# Nanobody mutations at a DUF930 protein surface

This site on a DUF930 domain-containing protein from Hyphomicrobiales mixes acidic side chains with tyrosine rings and exposed backbone. A binder faces the problem of covering the rings while compensating the polar groups for the water they lose.

Target sequence: MPHISAAPATLLLALVALSAGGLTAAQARSADDQMMRLEPSERIEQVCNTRAMGEVQRGQKGMHPDELVAYAYRDPVVKGAKINAPGAAVRSGGTWYHMAYECETAHEGLDVTRFHYTLGAAIPTSEWGAHYLVGQ

Starting nanobody: QVQLVESGGGMVQPGGSLRLSCAASGFIFSQKPMSWVRRAPGKGPEWVSDINGDGVRTNYADSVKGRFTISRDNAKNTLYLQMNSLKPEDTALYYCARLNRRSLEGLSNWGQGTQVTVSS

The predicted pose of the binder on its target:
Amino acid sequence: MPHISAAPATLLLALVALSAGGLTAAQARSADDQMMRLEPSERIEQVCNTRAMGEVQRGQKGMHPDELVAYAYRDPVVKGAKINAPGAAVRSGGTWYHMAYECETAHEGLDVTRFHYTLGAAIPTSEWGAHYLVGQ
Amino acid sequence: QVQLVESGGGMVQPGGSLRLSCAASGFIFSQKPMSWVRRAPGKGPEWVSDINGDGVRTNYADSVKGRFTISRDNAKNTLYLQMNSLKPEDTALYYCARLNRRSLEGLSNWGQGTQVTVSS
Repeated sequence: MPHISAAPATLLLALVALSAGGLTAAQARSADDQMMRLEPSERIEQVCNTRAMGEVQRGQKGMHPDELVAYAYRDPVVKGAKINAPGAAVRSGGTWYHMAYECETAHEGLDVTRFHYTLGAAIPTSEWGAHYLVGQ
Repeated sequence: QVQLVESGGGMVQPGGSLRLSCAASGFIFSQKPMSWVRRAPGKGPEWVSDINGDGVRTNYADSVKGRFTISRDNAKNTLYLQMNSLKPEDTALYYCARLNRRSLEGLSNWGQGTQVTVSS
């Protein structure tokens, strides 16, 4: 029986997003503490993935991203505080789309200071399995 | 630092069983598909099994289907491989690895490995 409903991956910033536009100081400290447990490159990826989904929602009519996989088609490259994810995939409305993004961070990877993305075509469902892309 | 530490290997007779463990740290374990990969003496790496982050969807190489079971405990950040009905051809160094894509090219990190030796 599949008992897993949604991507559990709405991570730290999904918690932030559930706070409806802002966090109390105590919530912000707890979120930062959780992120600081991650290896630095993982932290940068998580923070940038969350920003990426927000940017897609803002910039693309009708998109409501709920999951992003930065390594779907190619491994991201993290150098210092910067990540380049040319082979990412983002899910919205039960459909996965190709995505590439570049993201710079500050404050040990807790904050995004620069972000750019391109959104590509919908990914055929026949490709999802090999890339661990899960439907809703 | 991402760490994957395998354990549970050893020497066993044909027909025996072993359970491998892999302790993970430095990343959000429950978000990552995980894999067992093995390297037999004189051979290249061979994918053995993988499991989705939620632990529900699993896949196995034909050579181990019905004999091996992959599982994970996300509360303990631990991946497992239960190996039953072991054969001499299962002798290999077994690695736990993070899996980005279903292929050997999709392995992003792996540990030092744990040796499994099946001999009479």

All structures and binding changes here are computed predictions, not measurements. Numbering is sequential along each chain. Mutations are always in the binder, and each variant is compared with the parent, the best design so far.

## 1. S103G

If the parent acquires S103G, which way does binding move?

Prediction: Sharply upward, most likely. This CDR3 position makes no lasting target contact as serine or glycine, so contacts do not explain the gain. Glycine may let the loop bend into a more favorable shape. S103G is carried forward.

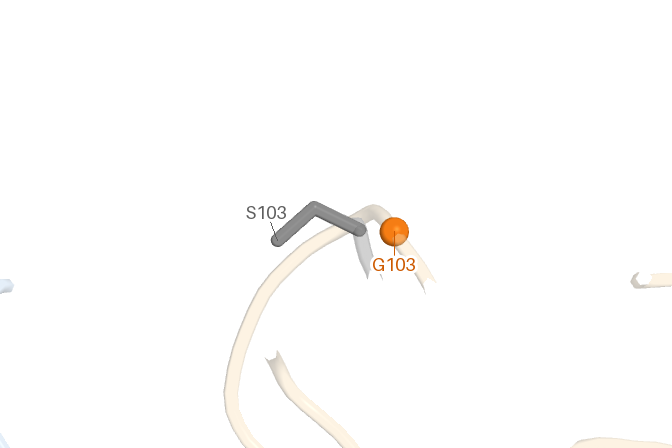
S103G, with the old side chain gray and the new orange; target residues, blue in close-ups, are too distant to appear. Throughout, dashed lines are the polar contacts of just the one model drawn; only those that persist from model to model count as bonds in the text.

## 2. N100P and R101G

Does the N100P/R101G variant still hold the target as well?

Prediction: No, far less well. In the parent's CDR3, N100 rests against target Y71 and hydrogen-bonds to target D75, with which R101 forms a salt bridge. The variant has no reliable modelled placement. Lost polar contacts or a distorted loop could be responsible, and the parent stays.

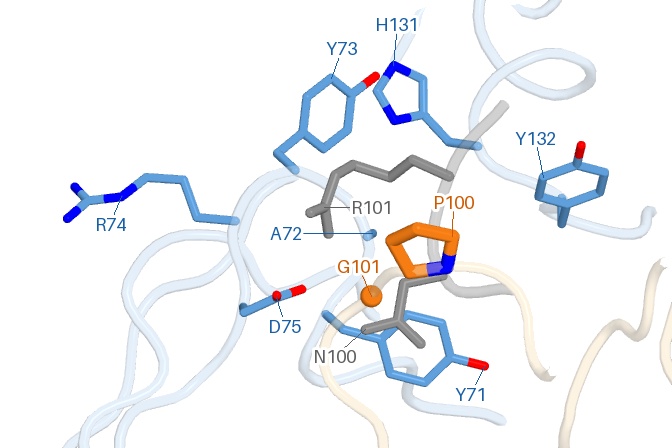
N100P and R101G, overlaid on the parent's pose, near target Y71 and D75.

## 3. D50W and R102L

Is D50W with R102L likely to harm binding?

Prediction: Yes, severely. The parent's D50, in CDR2, hydrogen-bonds to target Y132, while its R102, in CDR3, bonds to the backbone of target G129 and A130. The variant cannot be placed with confidence and is dropped. Hydrophobic replacements plausibly suit these polar partners poorly.

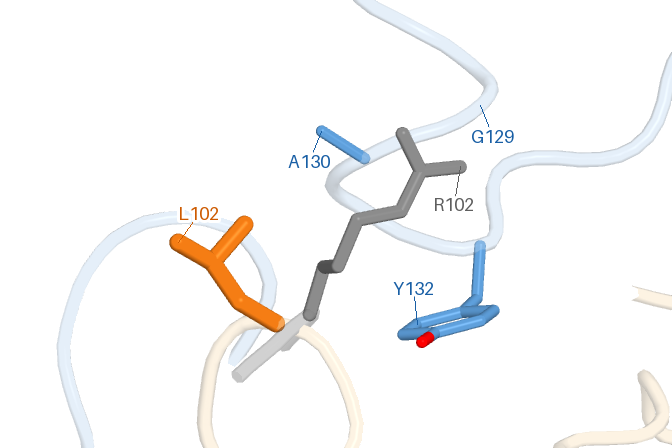
R102L, overlaid on the parent's pose, beside target G129, A130 and Y132.

## 4. D50E and L99A

Does D50E with L99A weaken the interaction?

Prediction: No, it tightens. Glutamate keeps aspartate's hydrogen bond and packing with target Y132, and in CDR3 alanine touches that tyrosine as leucine does. Longer reach or reduced crowding might help, but the unchanged contacts single out neither mutation. Both are carried forward.

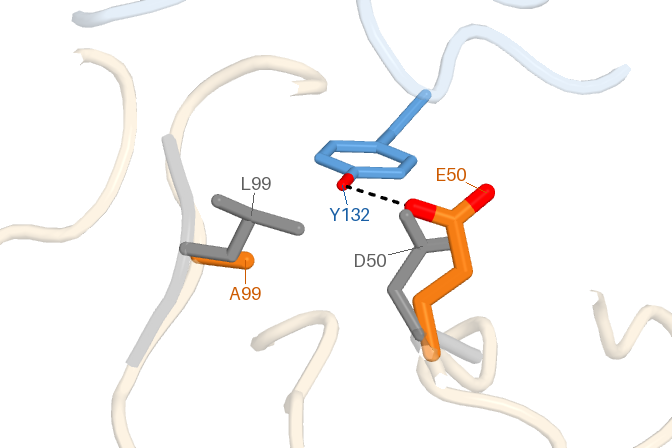
D50E and L99A around target Y132.

## 5. N100G

Would the N100G variant bind less well than the parent?

Prediction: Yes, far less well. Glycine removes the side chain that lies against target Y71 and bonds to target D75, and no dependable complex emerges. This lone mutation suggests that those contacts matter, though added loop flexibility may contribute. N100 stays.

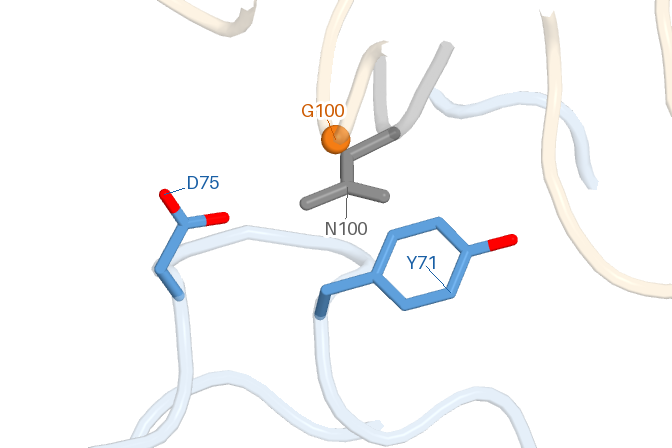
N100G beside target Y71 and D75.

## 6. R98Q and N100F

Would you keep the R98Q/N100F variant or drop it?

Prediction: Drop it; binding is expected to suffer greatly. The parent's R98, in CDR3, forms a salt bridge with target E42 that neutral glutamine cannot reproduce. Phenylalanine likewise cannot supply N100's hydrogen bond to target D75. Either loss could explain why the variant's placement is uncertain.

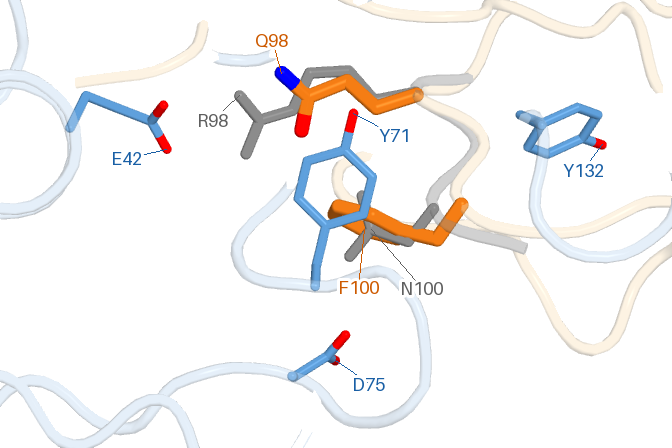
R98Q and N100F, overlaid on the parent's pose, near target E42, Y71 and D75.

## 7. R101W

Suppose the parent takes on R101W: where does binding go?

Prediction: Steeply downward, most likely. Arginine pairs with target D75, bonds to the backbone of target Y71 and lies along target A72 and Y73. Tryptophan yields no convincing complex, suggesting that bulk cannot replace this charge and hydrogen bonding. R101 stays.

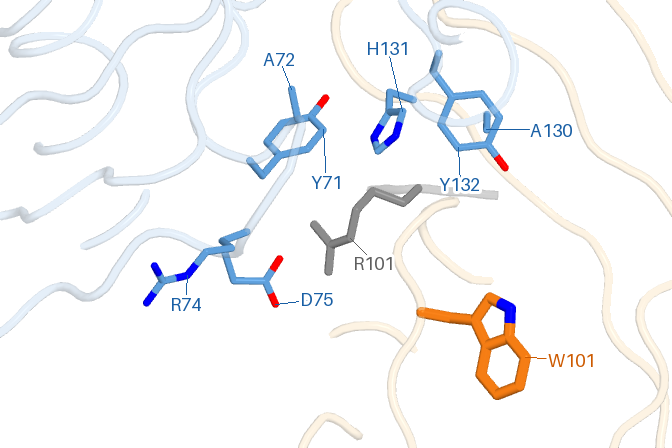
R101W, overlaid on the parent's pose, among target Y71, A72 and D75.

## 8. D54W and R98H

Does the D54W/R98H variant grip the target as well as the parent?

Prediction: No, much less well. The parent's D54, in CDR2, has no consistent target contact, whereas R98 pairs with target E42. Shorter, mostly neutral histidine probably forfeits that pairing, although the bulky tryptophan may also interfere. The variant lacks a reliable pose and is dropped.

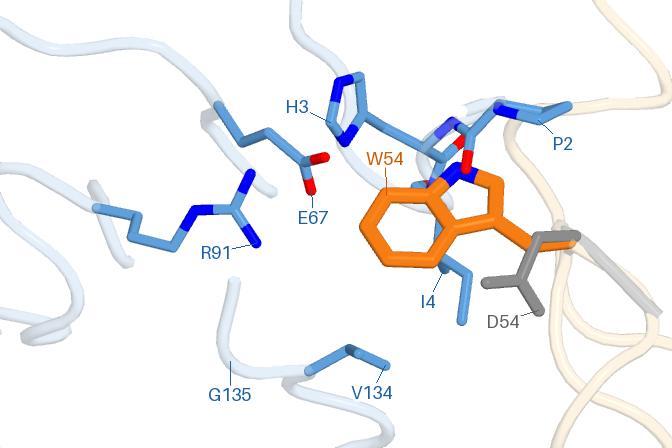
D54W, overlaid on the parent's pose, near target E67, R91 and V134.

## 9. R98N and R101H

Are R98N and R101H together likely to be harmful?

Prediction: Yes, very harmful. They replace the arginines that pair with target E42 and D75, and the modelled arrangement becomes uncertain. Polarity without arginine's reach and charge appears insufficient at one or both positions. The parent stays.

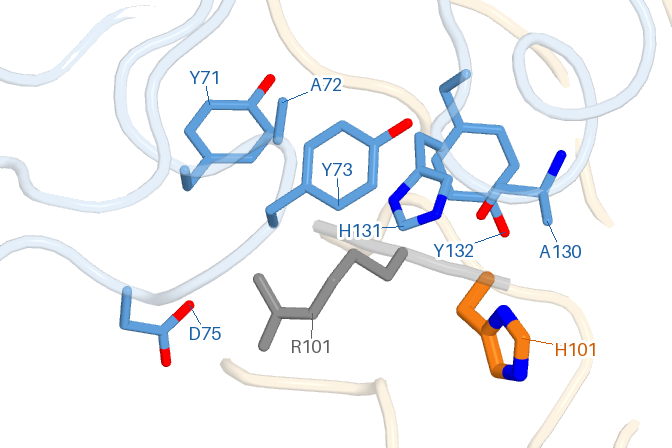
R101H, overlaid on the parent's pose, beside target Y71, Y73 and D75.

## 10. I28Q, E50W and D54F

Do I28Q, E50W and D54F weaken the interaction?

Prediction: Yes, greatly. The parent's I28, in CDR1, nestles against target L38 and Q46, and its E50 bonds to target Y132; its D54 has no steady partner. The variant finds no trustworthy placement and is dropped. Tryptophan at position 50 again accompanies a loss, but is never tested alone.

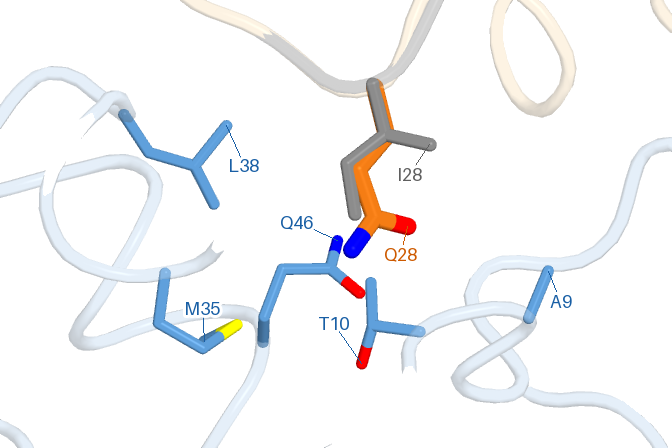
I28Q, overlaid on the parent's pose, near target L38 and Q46.

## 11. I28L, Q31N and E50D

Would a variant with I28L, Q31N and E50D bind less well?

Prediction: No, it would bind better. Leucine keeps contact with target Q46 but loses target L38. The shorter N31 gives up glutamine's hydrogen bond to target Q46, only grazing it and target Y71. D50 retains the bond to target Y132.

Elsewhere, binder R101 gains contact with target H131, so a subtle resettling may outweigh the CDR1 losses. No mutation can be credited alone, and all three are carried forward.

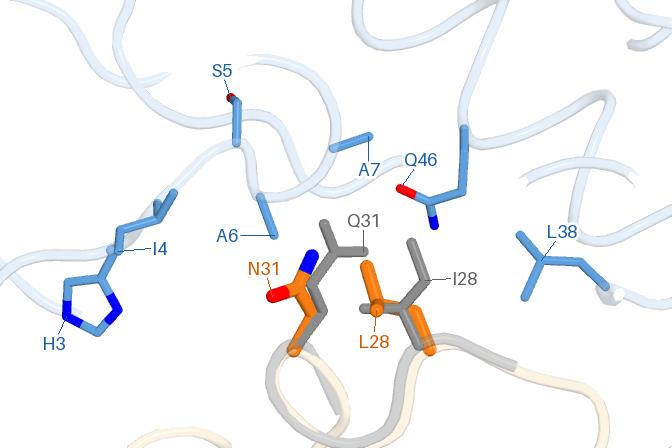
I28L and Q31N near target L38 and Q46.

## 12. K32R and P33A

Is the K32R/P33A variant one to keep or drop?

Prediction: Either way; computed binding hardly shifts. In CDR1, arginine preserves lysine's packing against target Y71 and adds a salt bridge to target E42, which binder V2 now also touches. Alanine meets target Y132 as proline does. The extra contacts bring no evident net benefit, so the parent stays.

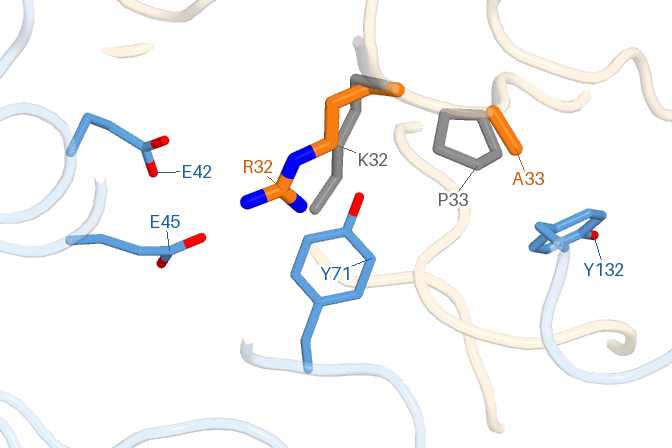
K32R and P33A with target E42, Y71 and Y132.

## 13. N52L, R57F and N100V

If the parent gains N52L, R57F and N100V, which way does binding move?

Prediction: Far downward, most likely. In CDR2, leucine presses against target Y132, which asparagine only brushes, and phenylalanine keeps arginine's contact with target V134. Valine still meets target Y71 but loses the hydrogen bond to target D75. The pose shifts, and binder R101 leaves target H131. The missing bond is a plausible cause, consistent with N100G. The parent stays.

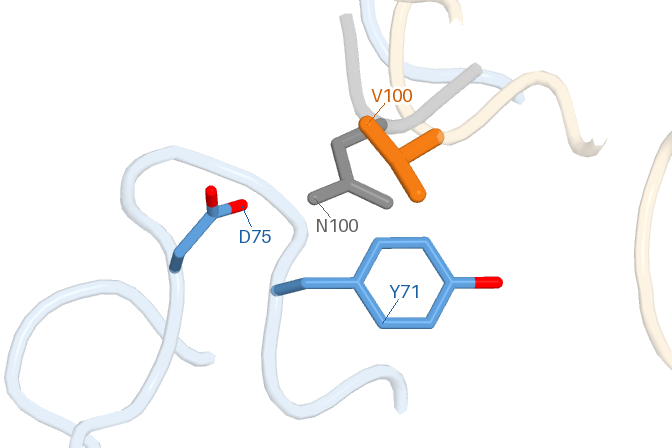
N100V beside target Y71 and D75.

## 14. R101G

Does the R101G variant hold on as well as before?

Prediction: No, far less well. Glycine has no side chain to pair with target D75, bond to target Y71's backbone or cover target A72, Y73 and H131. No credible complex results. Since tryptophan also fares badly, arginine's particular chemistry seems necessary, and it stays.

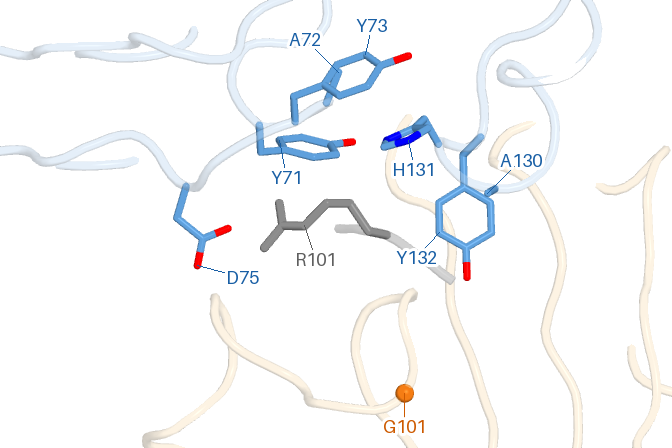
R101G, overlaid on the parent's pose, near target Y71, D75 and H131.

## 15. G26H

Is G26H likely to hurt binding?

Prediction: No, it is likely neutral. This CDR1 position bonds to target E39 backbone to backbone, with either glycine or histidine. That bond needs no side chain, which probably explains the tolerance. The parent keeps G26.

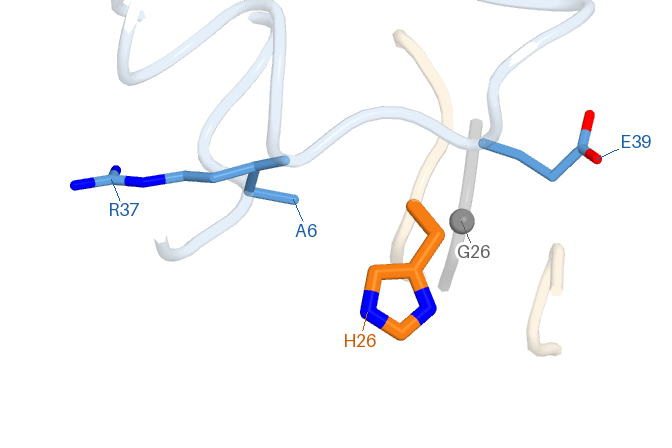
G26H near target A6, R37 and E39.

## 16. K32W and R102I

Does K32W with R102I weaken the interaction?

Prediction: Yes, severely. The parent's K32 lies against target Y71, and its R102 bonds to the backbone of target G129 and A130 while touching target Y132. Tryptophan may crowd the interface, or branched isoleucine may fit poorly against that backbone. The variant has no dependable pose to distinguish these possibilities and is dropped.

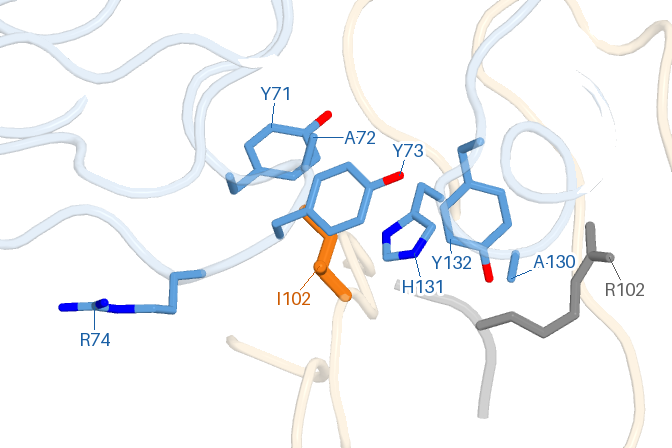
R102I, overlaid on the parent's pose, near target A130, H131 and Y132.

## The best design

Variant 11 ranks highest, with a confidently modelled interface and far better predicted binding than the start. It carries I28L, Q31N, L99A and S103G, with position 50 back at aspartate.

Final sequence: QVQLVESGGGMVQPGGSLRLSCAASGFLFSNKPMSWVRRAPGKGPEWVSDINGDGVRTNYADSVKGRFTISRDNAKNTLYLQMNSLKPEDTALYYCARANRRGLEGLSNWGQGTQVTVSS

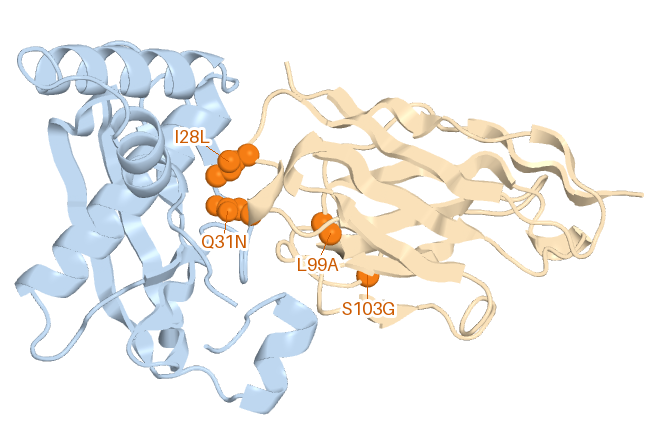
The final complex, with the target pale blue, the binder pale orange and side chains that differ from the start as orange spheres.

## What does this target want from a binder?

The predictions favor a CDR3 that answers the target's acids and exposed backbone. The clearest cases are asparagine at 100 and arginine at 101, both engaging target Y71 and D75. Arginines at 98, facing target E42, and 102, facing target G129 and A130, also look valuable, though they are only changed alongside other positions.

Around target Y132, the favored designs place an acidic side chain at binder position 50 and alanine at 99. They have an aliphatic residue at 28, against target Q46, and glycine at 103, which helps without steady contact. Binder positions 26, 32 and 33 tolerate some change.

The predictions argue against trading the polar anchors for glycine, hydrophobic residues or shorter neutral side chains, even beside the target's aromatic rings.